# Substitutions in a minibinder against Arabidopsis PsbP domain-containing protein 1

Target sequence: STPVFREYIDTFDGYSFKYPQNWIQVRGAGADIFFRDPVVLDENLSVEFSSPSSSNYTSLEDLGSPEEVGKRVLRQYLTEFMSTRLGVKRQANILSTSSRVADDGKLYYQVEVNIKSYANNNELAVMPQDRVARLEWNRRYLAVLGVENDRLYSIRLQTPEKVFLEEEKDLRRVMDSFRVEKI

Starting binder sequence: GELIVQYNLQDFKEVLKSIGELPPIADSDFEKFLKDYDPSKITVKDDNGTIYYVQSIDAENGIFFLYAKPN

Predicted complex (target, then binder):
């Protein structure tokens, strides 16, 4: 079935996207905007953008190729998600990097990554041989980047890998709808 | 494709120790140590059993990123 989509438009900060109507907005999450699926844990969407006082981005291409930007995006995520627990291992893959010119005539970069988190000790394990690395979570991240207003904008979708396999079309529709506009 | 593996310093030291490569240096010296280190001695296995060989290691703020490719 196809969900009903709503449009979020922020004319003050200069961006918009479409999202399934059942997602809820969460305040105070640190990003400029944050939405989550009330049913699927770990499925969420956020938008962030650079501060004009801290950076001045004039074109997306000045950051490098989609591949170079994709590596930086993944490294940023891994740093953001760093665990303080010993024995945690993260493995990640860049699955896709690309660019496109959207219907507004603007260039966007698209990045898709997978991140897995393992813990090498099960505190409940009784036998030594049961203390093996165990997958704690496995997530798909999609990101779209654009430059406008001398700012770098990023919209990011997080969802469990298994959910992505079921919801891919709808989630890609969200990401494909991201637009940045002059303010 | 390319696999990226992340460790904090203490877990990275355990990796090096497991292959007999842990140097007797201060924690603050590990980034310098890596400048001349040959990372190809380190392997990583994914969930499918595919073995990846580390091609490069970057360090930033006590976080170690291992970039690996299959044979």
């Amino acid at each position: 079935s196809t969900p009903v989509f709503r449009e979020y438009i922020d004319t003050f900060d200069g961006y918009s996207f479409k999202y399934p109507q059942n997602w809820i907005q969460v305040r105070g999450a640190g990003a400029d905007i944050f939405f989550r699926d009330p049913v699927v844990l770990d499925e969420n969407l956020s938008v962030e953008f650079s501060s004009p006082s801290s950076s001045n981005y004039t074109s997306l291409e000045d950051l490098g190729s989609p591949e170079e930007v994709g590596k930086r995006v993944l490294r940023q995520y891994l740093t953001e998600f760093m665990s303080t627990r010993l024995g945690v291992k993260r493995q990640a893959n860049i699955l896709s990097t690309s660019s496109r010119v959207a219907d507004d005539g603007k260039l966007y970069y698209q990045v898709e990554v997978n991140i897995k988190s393992y813990a090498n000790n099960n505190e409940l394990a009784v036998m030594p041989q049961d203390r093996v690395a165990r997958l704690e979570w496995n997530r798909r991240y999609l990101a779209v980047l654009g430059v406008e207003n001398d700012r770098l904008y990023s919209i990011r979708l997080q969802t469990p890998e298994k959910v992505f396999l079921e919801e891919e079309k709808d989630l890609r529709r969200v990401m494909d709808s991201f637009r940045v506009e002059k303010i | 494709g390319e696999l990226i593996v992340q460790y904090n310093l203490q877990d990275f030291k355990e990796v090096l120790k497991s292959i007999g490569e842990l140097p007797p240096i201060a924690d603050s010296d590990f980034e310098k140590f890596l400048k001349d280190y040959d990372p190809s001695k380190i392997t990583v296995k994914d969930d499918n059993g595919t073995i990846y060989y580390v091609q490069s290691i970057d360090a930033e703020n006590g976080i170690f990123f291992l970039y690996a490719k299959p044979n």

The target is the chloroplastic PsbP domain-containing protein 1 of Arabidopsis thaliana. The site comprises a helix bearing Lys71, Leu74, Arg75, Leu78 and Thr79, a loop from Met82 to Gly87, and a strand beginning at Val88. The 71-residue binder pairs its first strand with this target strand, sets its first helix beside the loop, and meets the target helix with its sheet. Throughout, Lys71 and all higher-numbered residues belong to the target, and lower-numbered residues to the binder.

All structures and binding outcomes are computational predictions, not experimental measurements. Each design is made from, and compared with, the best so far, termed the incumbent.

## p.Glu2Leu + p.Gln6Glu + p.Lys45Asn

Computationally, the binder carrying p.Glu2Leu + p.Gln6Glu + p.Lys45Asn binds less favorably than the starting design, which remains the incumbent. Binder Gln6 originally rests against target Leu78 and hydrogen-bonds to its backbone, while Glu2 and Lys45 only graze the target. Glutamate cannot donate such a bond, but the new complex is too uncertain to establish a cause.

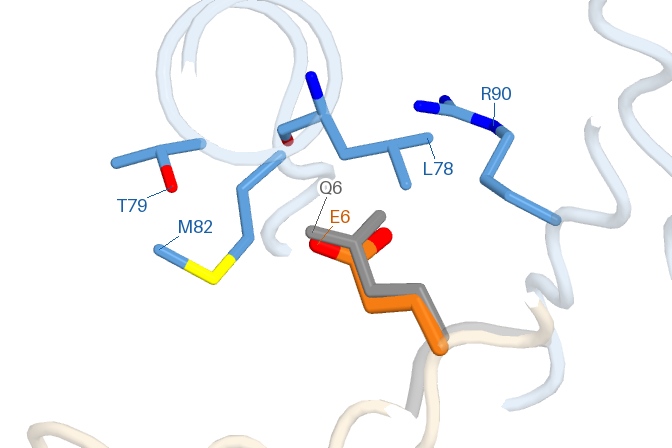
The p.Gln6Glu site, with the old side chain in gray, the new one in orange, and target Leu78, Thr79, Met82 and Arg90 in blue. Here and below, any dashes link polar atoms that lie close in one sampled model; the text follows the consensus of the predictions, so the two can differ.

## p.Gln6Ala

In this model, p.Gln6Ala appears to leave the binder far better at binding the target, and it is carried forward. Alanine gives up the hydrogen bond to target Leu78 but keeps the nonpolar contact and the backbone pairing with Arg90. A methyl group plausibly fits this space without crowding it or burying a polar amide.

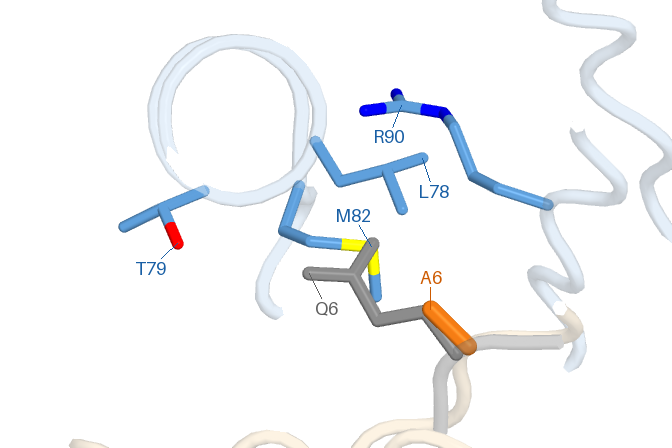
The p.Gln6Ala site with target Leu78, Thr79, Met82 and Arg90.

## p.Ala6Val + p.Asp11Glu

Predicted binding after p.Ala6Val + p.Asp11Glu deteriorates sharply, and the incumbent stands. Val6 adds contact with target Met82. Whereas Asp11 hydrogen-bonds to the backbone of target Gly87 and Val88, the longer Glu11 merely brushes Val88. Either crowding by valine or the lost loop bonds could be responsible.

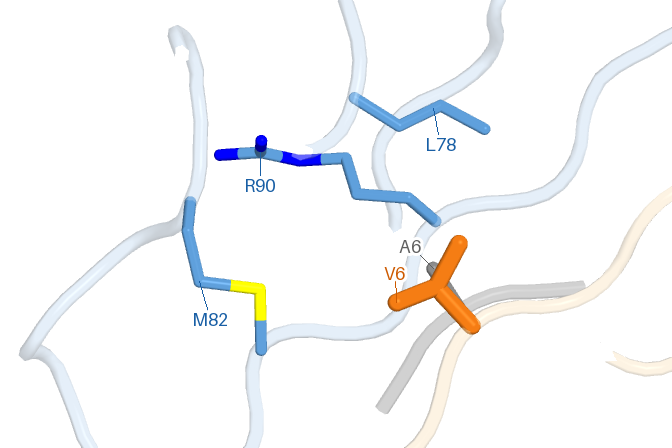
The p.Ala6Val site with target Leu78, Met82 and Arg90.

## p.Tyr7Trp

Modelled binding with p.Tyr7Trp holds about level, so the incumbent keeps tyrosine. Either aromatic ring lies against target Lys89, suggesting that the larger one adds little useful surface.

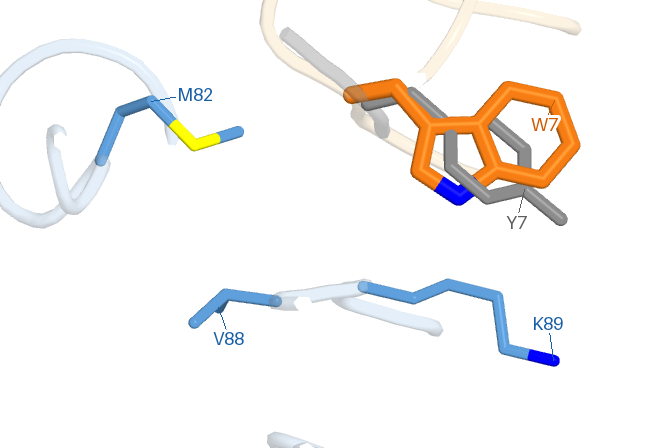
The p.Tyr7Trp site with target Met82, Val88 and Lys89.

## p.Glu2Tyr + p.Ala6Trp + p.Glu14Ile

Computationally, the binder carrying p.Glu2Tyr + p.Ala6Trp + p.Glu14Ile binds far less favorably than the incumbent and is discarded. Beforehand, Glu2 forms a salt bridge with target Lys71, Ala6 sits against Leu78, and Glu14 has no stable partner. Tryptophan may be too large for the alanine site, but the altered binder cannot be placed reliably.

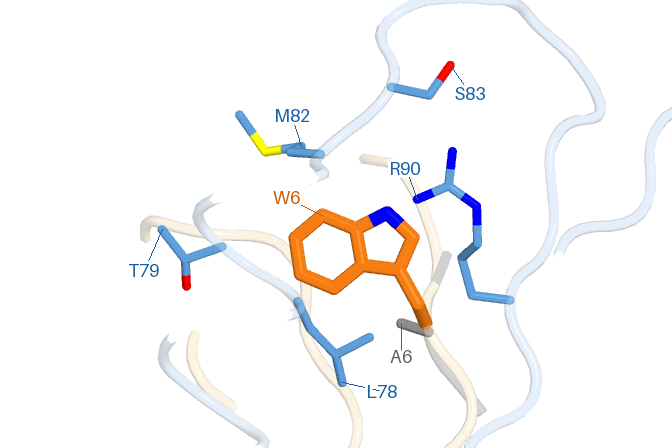
The p.Ala6Trp site with target Leu78, Thr79, Met82, Ser83 and Arg90.

## p.Asp11Ser + p.Asp58Glu

In this model, p.Asp11Ser + p.Asp58Glu appears to leave the binder better at binding, and both substitutions are kept. Ser11 preserves the bonds to the backbone of target Gly87 and Val88 without a charge. The longer Glu58 retains the salt bridge to target Arg75 and also lies against that residue. Binder Asn8 gains contact with Met82. The contributions of the two substitutions cannot be separated.

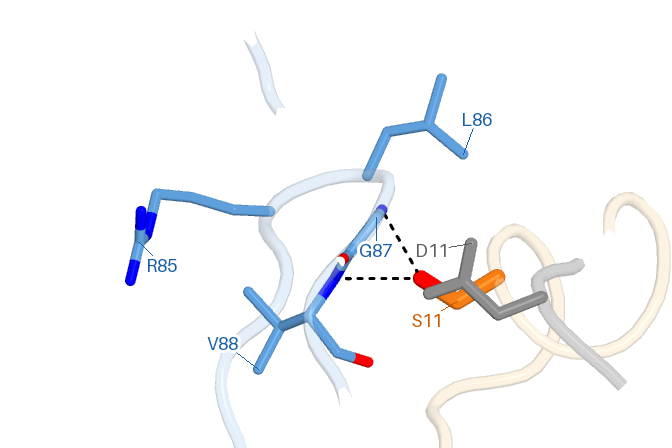
The p.Asp11Ser site with target Arg85, Leu86, Gly87 and Val88.

## p.Ala6Val + p.Asn8Thr

Predicted binding after p.Ala6Val + p.Asn8Thr deteriorates greatly, and neither is retained. Val6 again reaches target Met82. Thr8 still touches Met82 but lacks the hydrogen bonds that Asn8 makes to the backbone of Ser83 and Arg85. Binder Ser11 also loses its bond to Gly87, suggesting a looser hold on the loop.

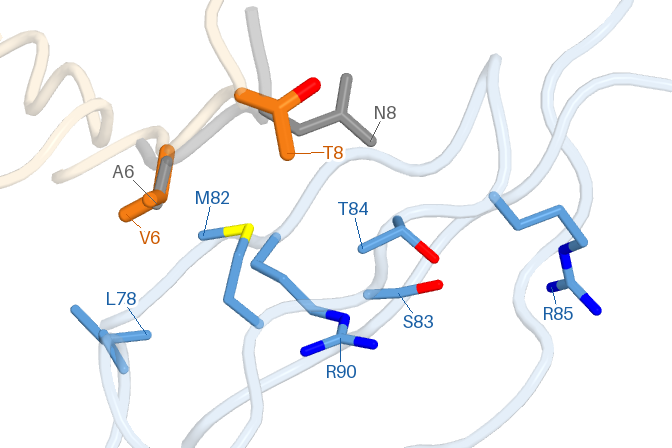
The p.Ala6Val + p.Asn8Thr sites with target Leu78, Met82, Ser83, Arg85 and Arg90.

## p.Gln10Glu + p.Ser11Glu

Computed binding with p.Gln10Glu + p.Ser11Glu worsens, leaving the incumbent in place. Position 10 loses its marginal contact with target Leu86. Glu11 trades the loop hydrogen bonds for a salt bridge with Lys89, and the pairing of binder Ala6 with Arg90 disappears. The new charge pair apparently fails to compensate.

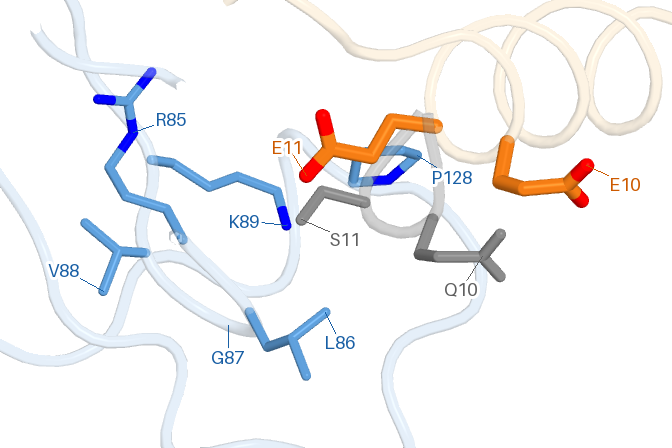
The p.Gln10Glu + p.Ser11Glu sites with target Leu86, Gly87, Val88 and Lys89.

## p.Phe65Thr

Computationally, the binder carrying p.Phe65Thr binds much less favorably than the incumbent, so phenylalanine stays. Its ring covers target Arg75 and Leu78, whereas threonine offers only a hydrogen bond to Arg75. Binder Asn8 and Ser11 also lose loop contacts. A broad nonpolar face here probably helps seat the binder on the target helix.

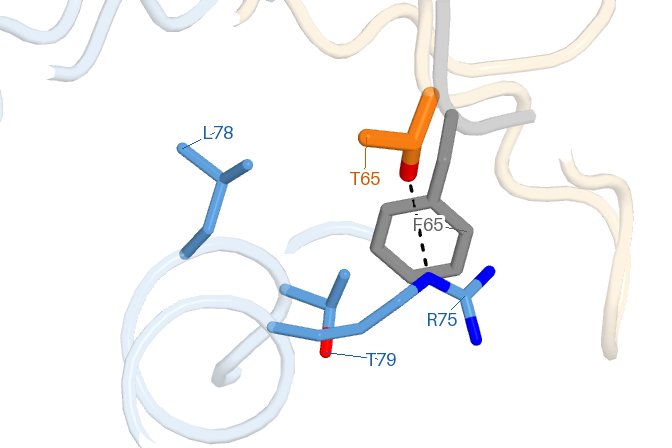
The p.Phe65Thr site with target Arg75, Leu78 and Thr79.

## p.Asn8Pro

In this model, p.Asn8Pro appears to leave the binder worse at binding, and it is dropped. Proline contacts target Met82 and Val88 but, having no donor group, cannot reproduce asparagine's bonds to the backbone of Ser83 and Arg85. Packing alone seems insufficient here, consistent with the threonine design.

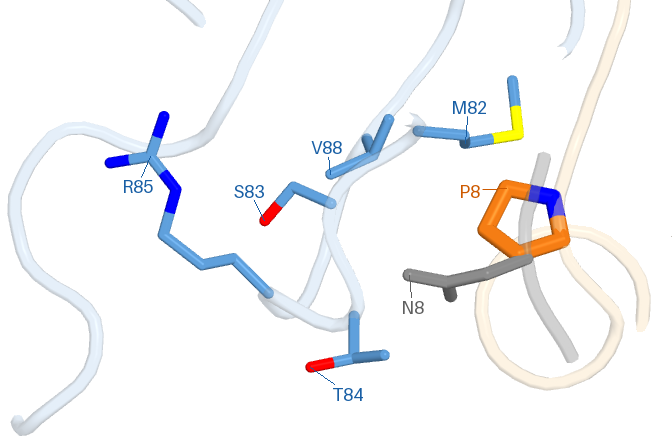
The p.Asn8Pro site with target Met82, Ser83, Arg85 and Val88.

## p.Lys45Tyr + p.Tyr67Glu

Predicted binding after p.Lys45Tyr + p.Tyr67Glu deteriorates, and the incumbent is unchanged. Position 45 goes from grazing target Gln91 to a backbone-mediated hydrogen bond with it. Position 67 exchanges its hydrogen bond to Arg75 for a salt bridge with Lys71, while binder Glu60 loses its bridge to Arg75. Depriving that arginine of partners may outweigh the gains.

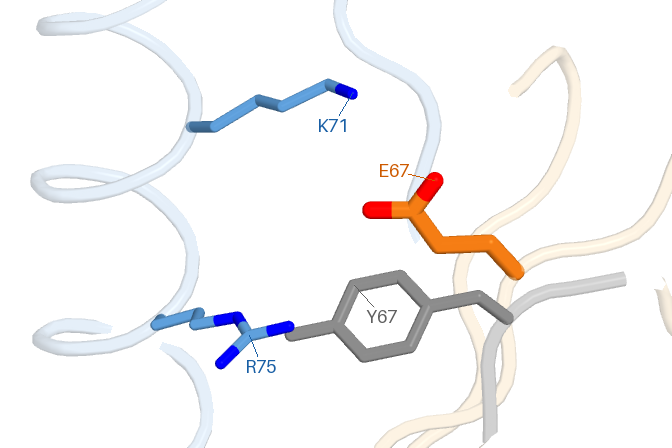
The p.Tyr67Glu site with target Lys71 and Arg75.

## p.Ser11Asn + p.Lys17Ser + p.Phe33Tyr

Modelled binding with p.Ser11Asn + p.Lys17Ser + p.Phe33Tyr worsens greatly, and the design is set aside. Asn11 keeps the bonds to target Gly87 and Val88 and adds packing against Gly87. Positions 17 and 33 have no persistent target contact before or after. Binder Asn8 loses its bond to Arg85, but the contacts do not readily explain so large a decline.

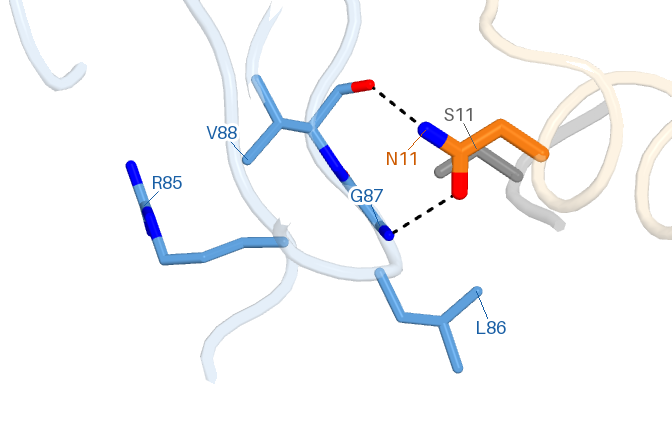
The p.Ser11Asn site with target Arg85, Leu86, Gly87 and Val88.

## p.Ile4Trp + p.Tyr7Asp

Computationally, the binder carrying p.Ile4Trp + p.Tyr7Asp binds far less favorably than the incumbent, which is retained. Trp4 keeps isoleucine's contact with target Leu74 and pairing with Ala92, and extends to Lys71 and Ile94. Asp7 still touches Lys89. Binder Asn8, however, loses its contacts with Met82, Ser83 and Arg85, perhaps because the added bulk or the missing aromatic ring shifts the strand.

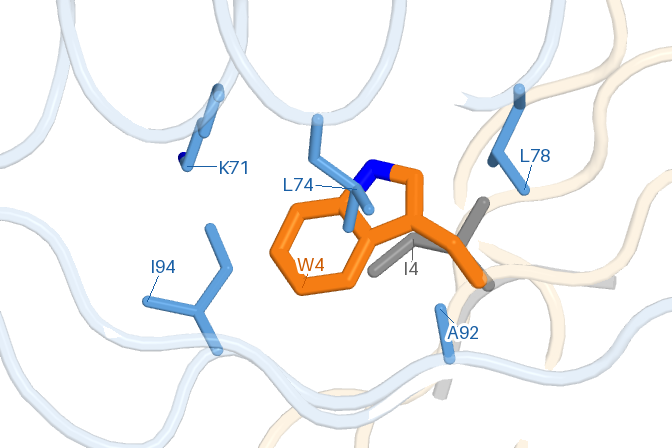
The p.Ile4Trp site with target Lys71, Leu74, Leu78, Ala92 and Ile94.

## p.Ser11Ile + p.Glu14Ile

In this model, p.Ser11Ile + p.Glu14Ile appears to leave the binder far worse at binding, and neither is kept. Ile11 leans on target Leu86 but has no hydroxyl to bond with Gly87 and Val88. Position 14 makes only glancing contacts in either form. Binder Asn8 also disengages, suggesting that the added nonpolar surface holds the loop poorly.

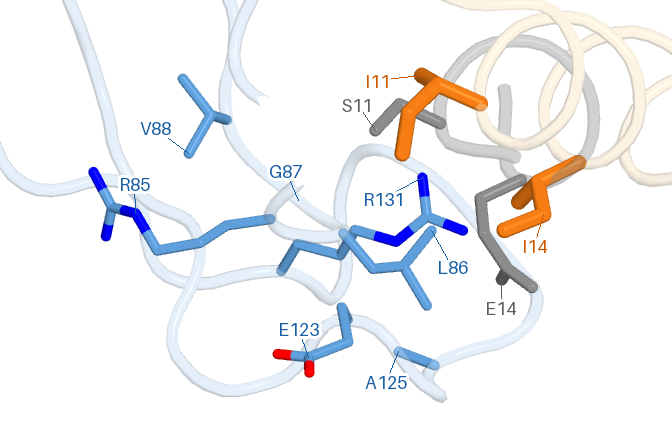
The p.Ser11Ile + p.Glu14Ile sites with target Leu86, Gly87, Val88, Glu123, Ala125 and Arg131.

## p.Ser11Met

Predicted binding after p.Ser11Met deteriorates, so serine remains. Methionine rests against target Gly87 without the hydrogen bonds to Gly87 and Val88, and binder Asn8 again loses its loop contacts. This isolated substitution supports the inference that position 11 benefits from a polar group able to bond with the target backbone.

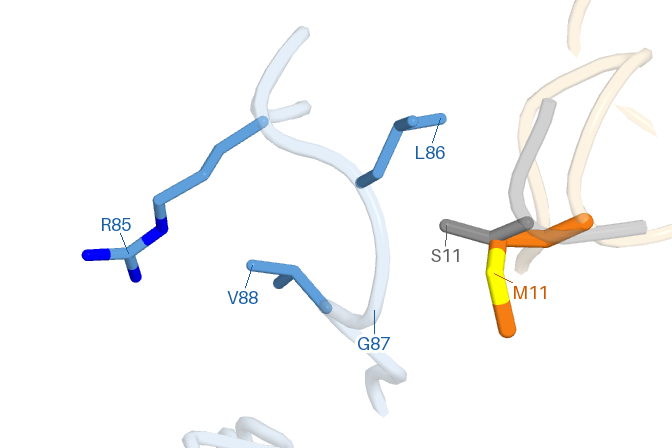
The p.Ser11Met site with target Arg85, Leu86, Gly87 and Val88.

## p.Gln10Glu + p.Ser11Asn + p.Ser18Glu

Computed binding with p.Gln10Glu + p.Ser11Asn + p.Ser18Glu improves, and this design becomes the incumbent. Asn11, whose amide can both donate and accept, keeps serine's bonds, adds a bond to the backbone of target Arg85 as binder Asn8 loses its own, and contacts Leu86. Position 18, previously unengaged, forms a salt bridge with Arg131, while position 10 stays marginal. Both new interactions may help, but neither is isolated, and Asn11 also occurs in an earlier, much poorer design.

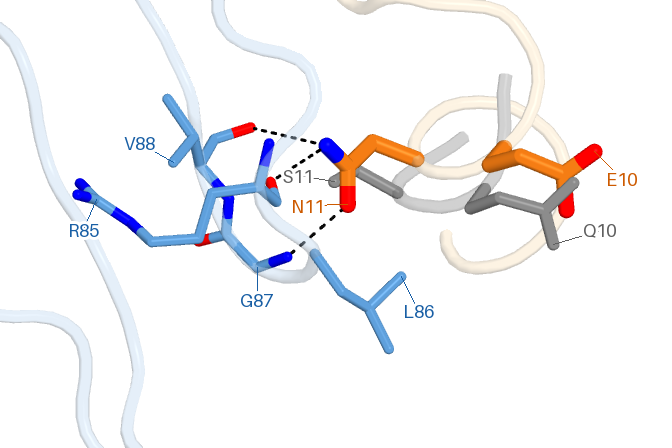
The p.Gln10Glu + p.Ser11Asn sites with target Arg85, Leu86, Gly87 and Val88.

## p.Ala6Val + p.Ile63Leu

Computationally, the binder carrying p.Ala6Val + p.Ile63Leu binds far less favorably than the incumbent and is discarded. Leu63 contacts target Thr79 and Met82 as isoleucine does. Val6 once more reaches Met82, while binder Asn8 loses Met82 and Ser83. Every design with Val6 fares much worse, which suggests crowding, although valine is never tested alone.

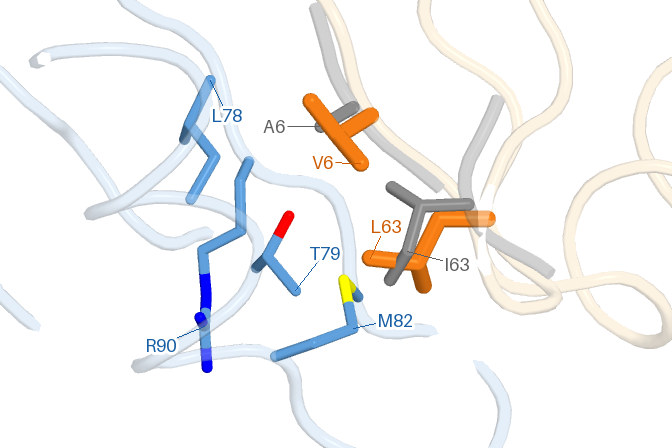
The p.Ala6Val + p.Ile63Leu sites with target Leu78, Thr79, Met82 and Arg90.

## p.Asn11Asp + p.Glu18Ser + p.Glu58Asp

In this model, p.Asn11Asp + p.Glu18Ser + p.Glu58Asp appears to leave the binder much worse at binding, and the incumbent stands. Asp11 bonds with target Gly87, Val88 and Asn122 but no longer with Arg85. Ser18 forfeits the Arg131 salt bridge, whereas Asp58 maintains the bridge to Arg75. Binder Asn8 loses Met82 and Ser83. These losses may act together.

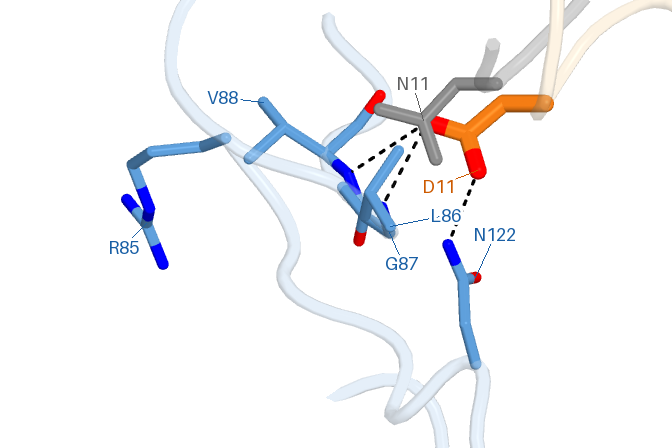
The p.Asn11Asp site with target Arg85, Leu86, Gly87, Val88 and Asn122.

## p.Gln6Ala + p.Gln10Glu + p.Asp11Asn + p.Ser18Glu + p.Asp58Glu

The best design overall carries these substitutions relative to the start. It is predicted to bind far better than the starting design, and its interface is modelled with confidence.

Final binder sequence: GELIVAYNLENFKEVLKEIGELPPIADSDFEKFLKDYDPSKITVKDDNGTIYYVQSIEAENGIFFLYAKPN

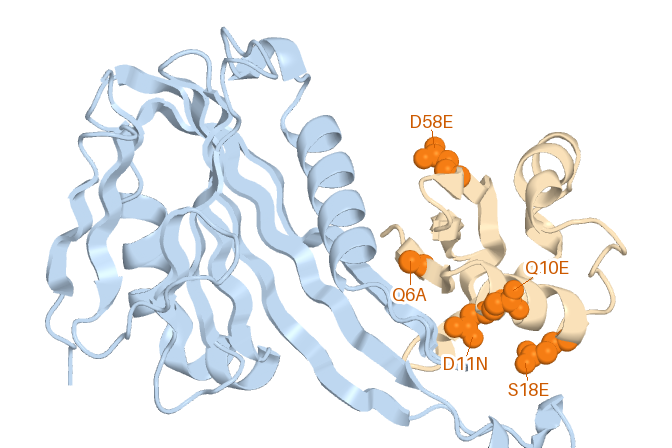
The final complex, with the target in pale blue, the binder in pale orange, and side chains that differ from the start as orange spheres.

The predictions favor a binder strand that pairs with target Ala92 and Arg90 through positions 4 and 6. Isoleucine serves at 4 against Leu74, and a small side chain at 6 against Leu78 gives the clearest isolated gain. Val5 and an aromatic residue at 7, either tyrosine or tryptophan, cover Lys89.

At the target loop, they favor short, neutral side chains that hydrogen-bond to backbone: asparagine at 8 and asparagine or serine at 11. At the target helix, the preferred arrangement has nonpolar Phe65 over Arg75 and Leu78, Ile63 against Thr79 and Met82, and Glu58, Glu60 and Tyr67 as polar partners for Arg75. Binder Glu14 and Glu18 pair with target Arg131, although their separate value is untested.

The predictions disfavor threonine at 65, proline at 8 and methionine at 11. From combined substitutions only, they also argue against valine, tryptophan or glutamate at 6, threonine at 8, and glutamate or isoleucine at 11. Extra packing or a new salt bridge is not expected to help when it costs the binder its hold on the target loop.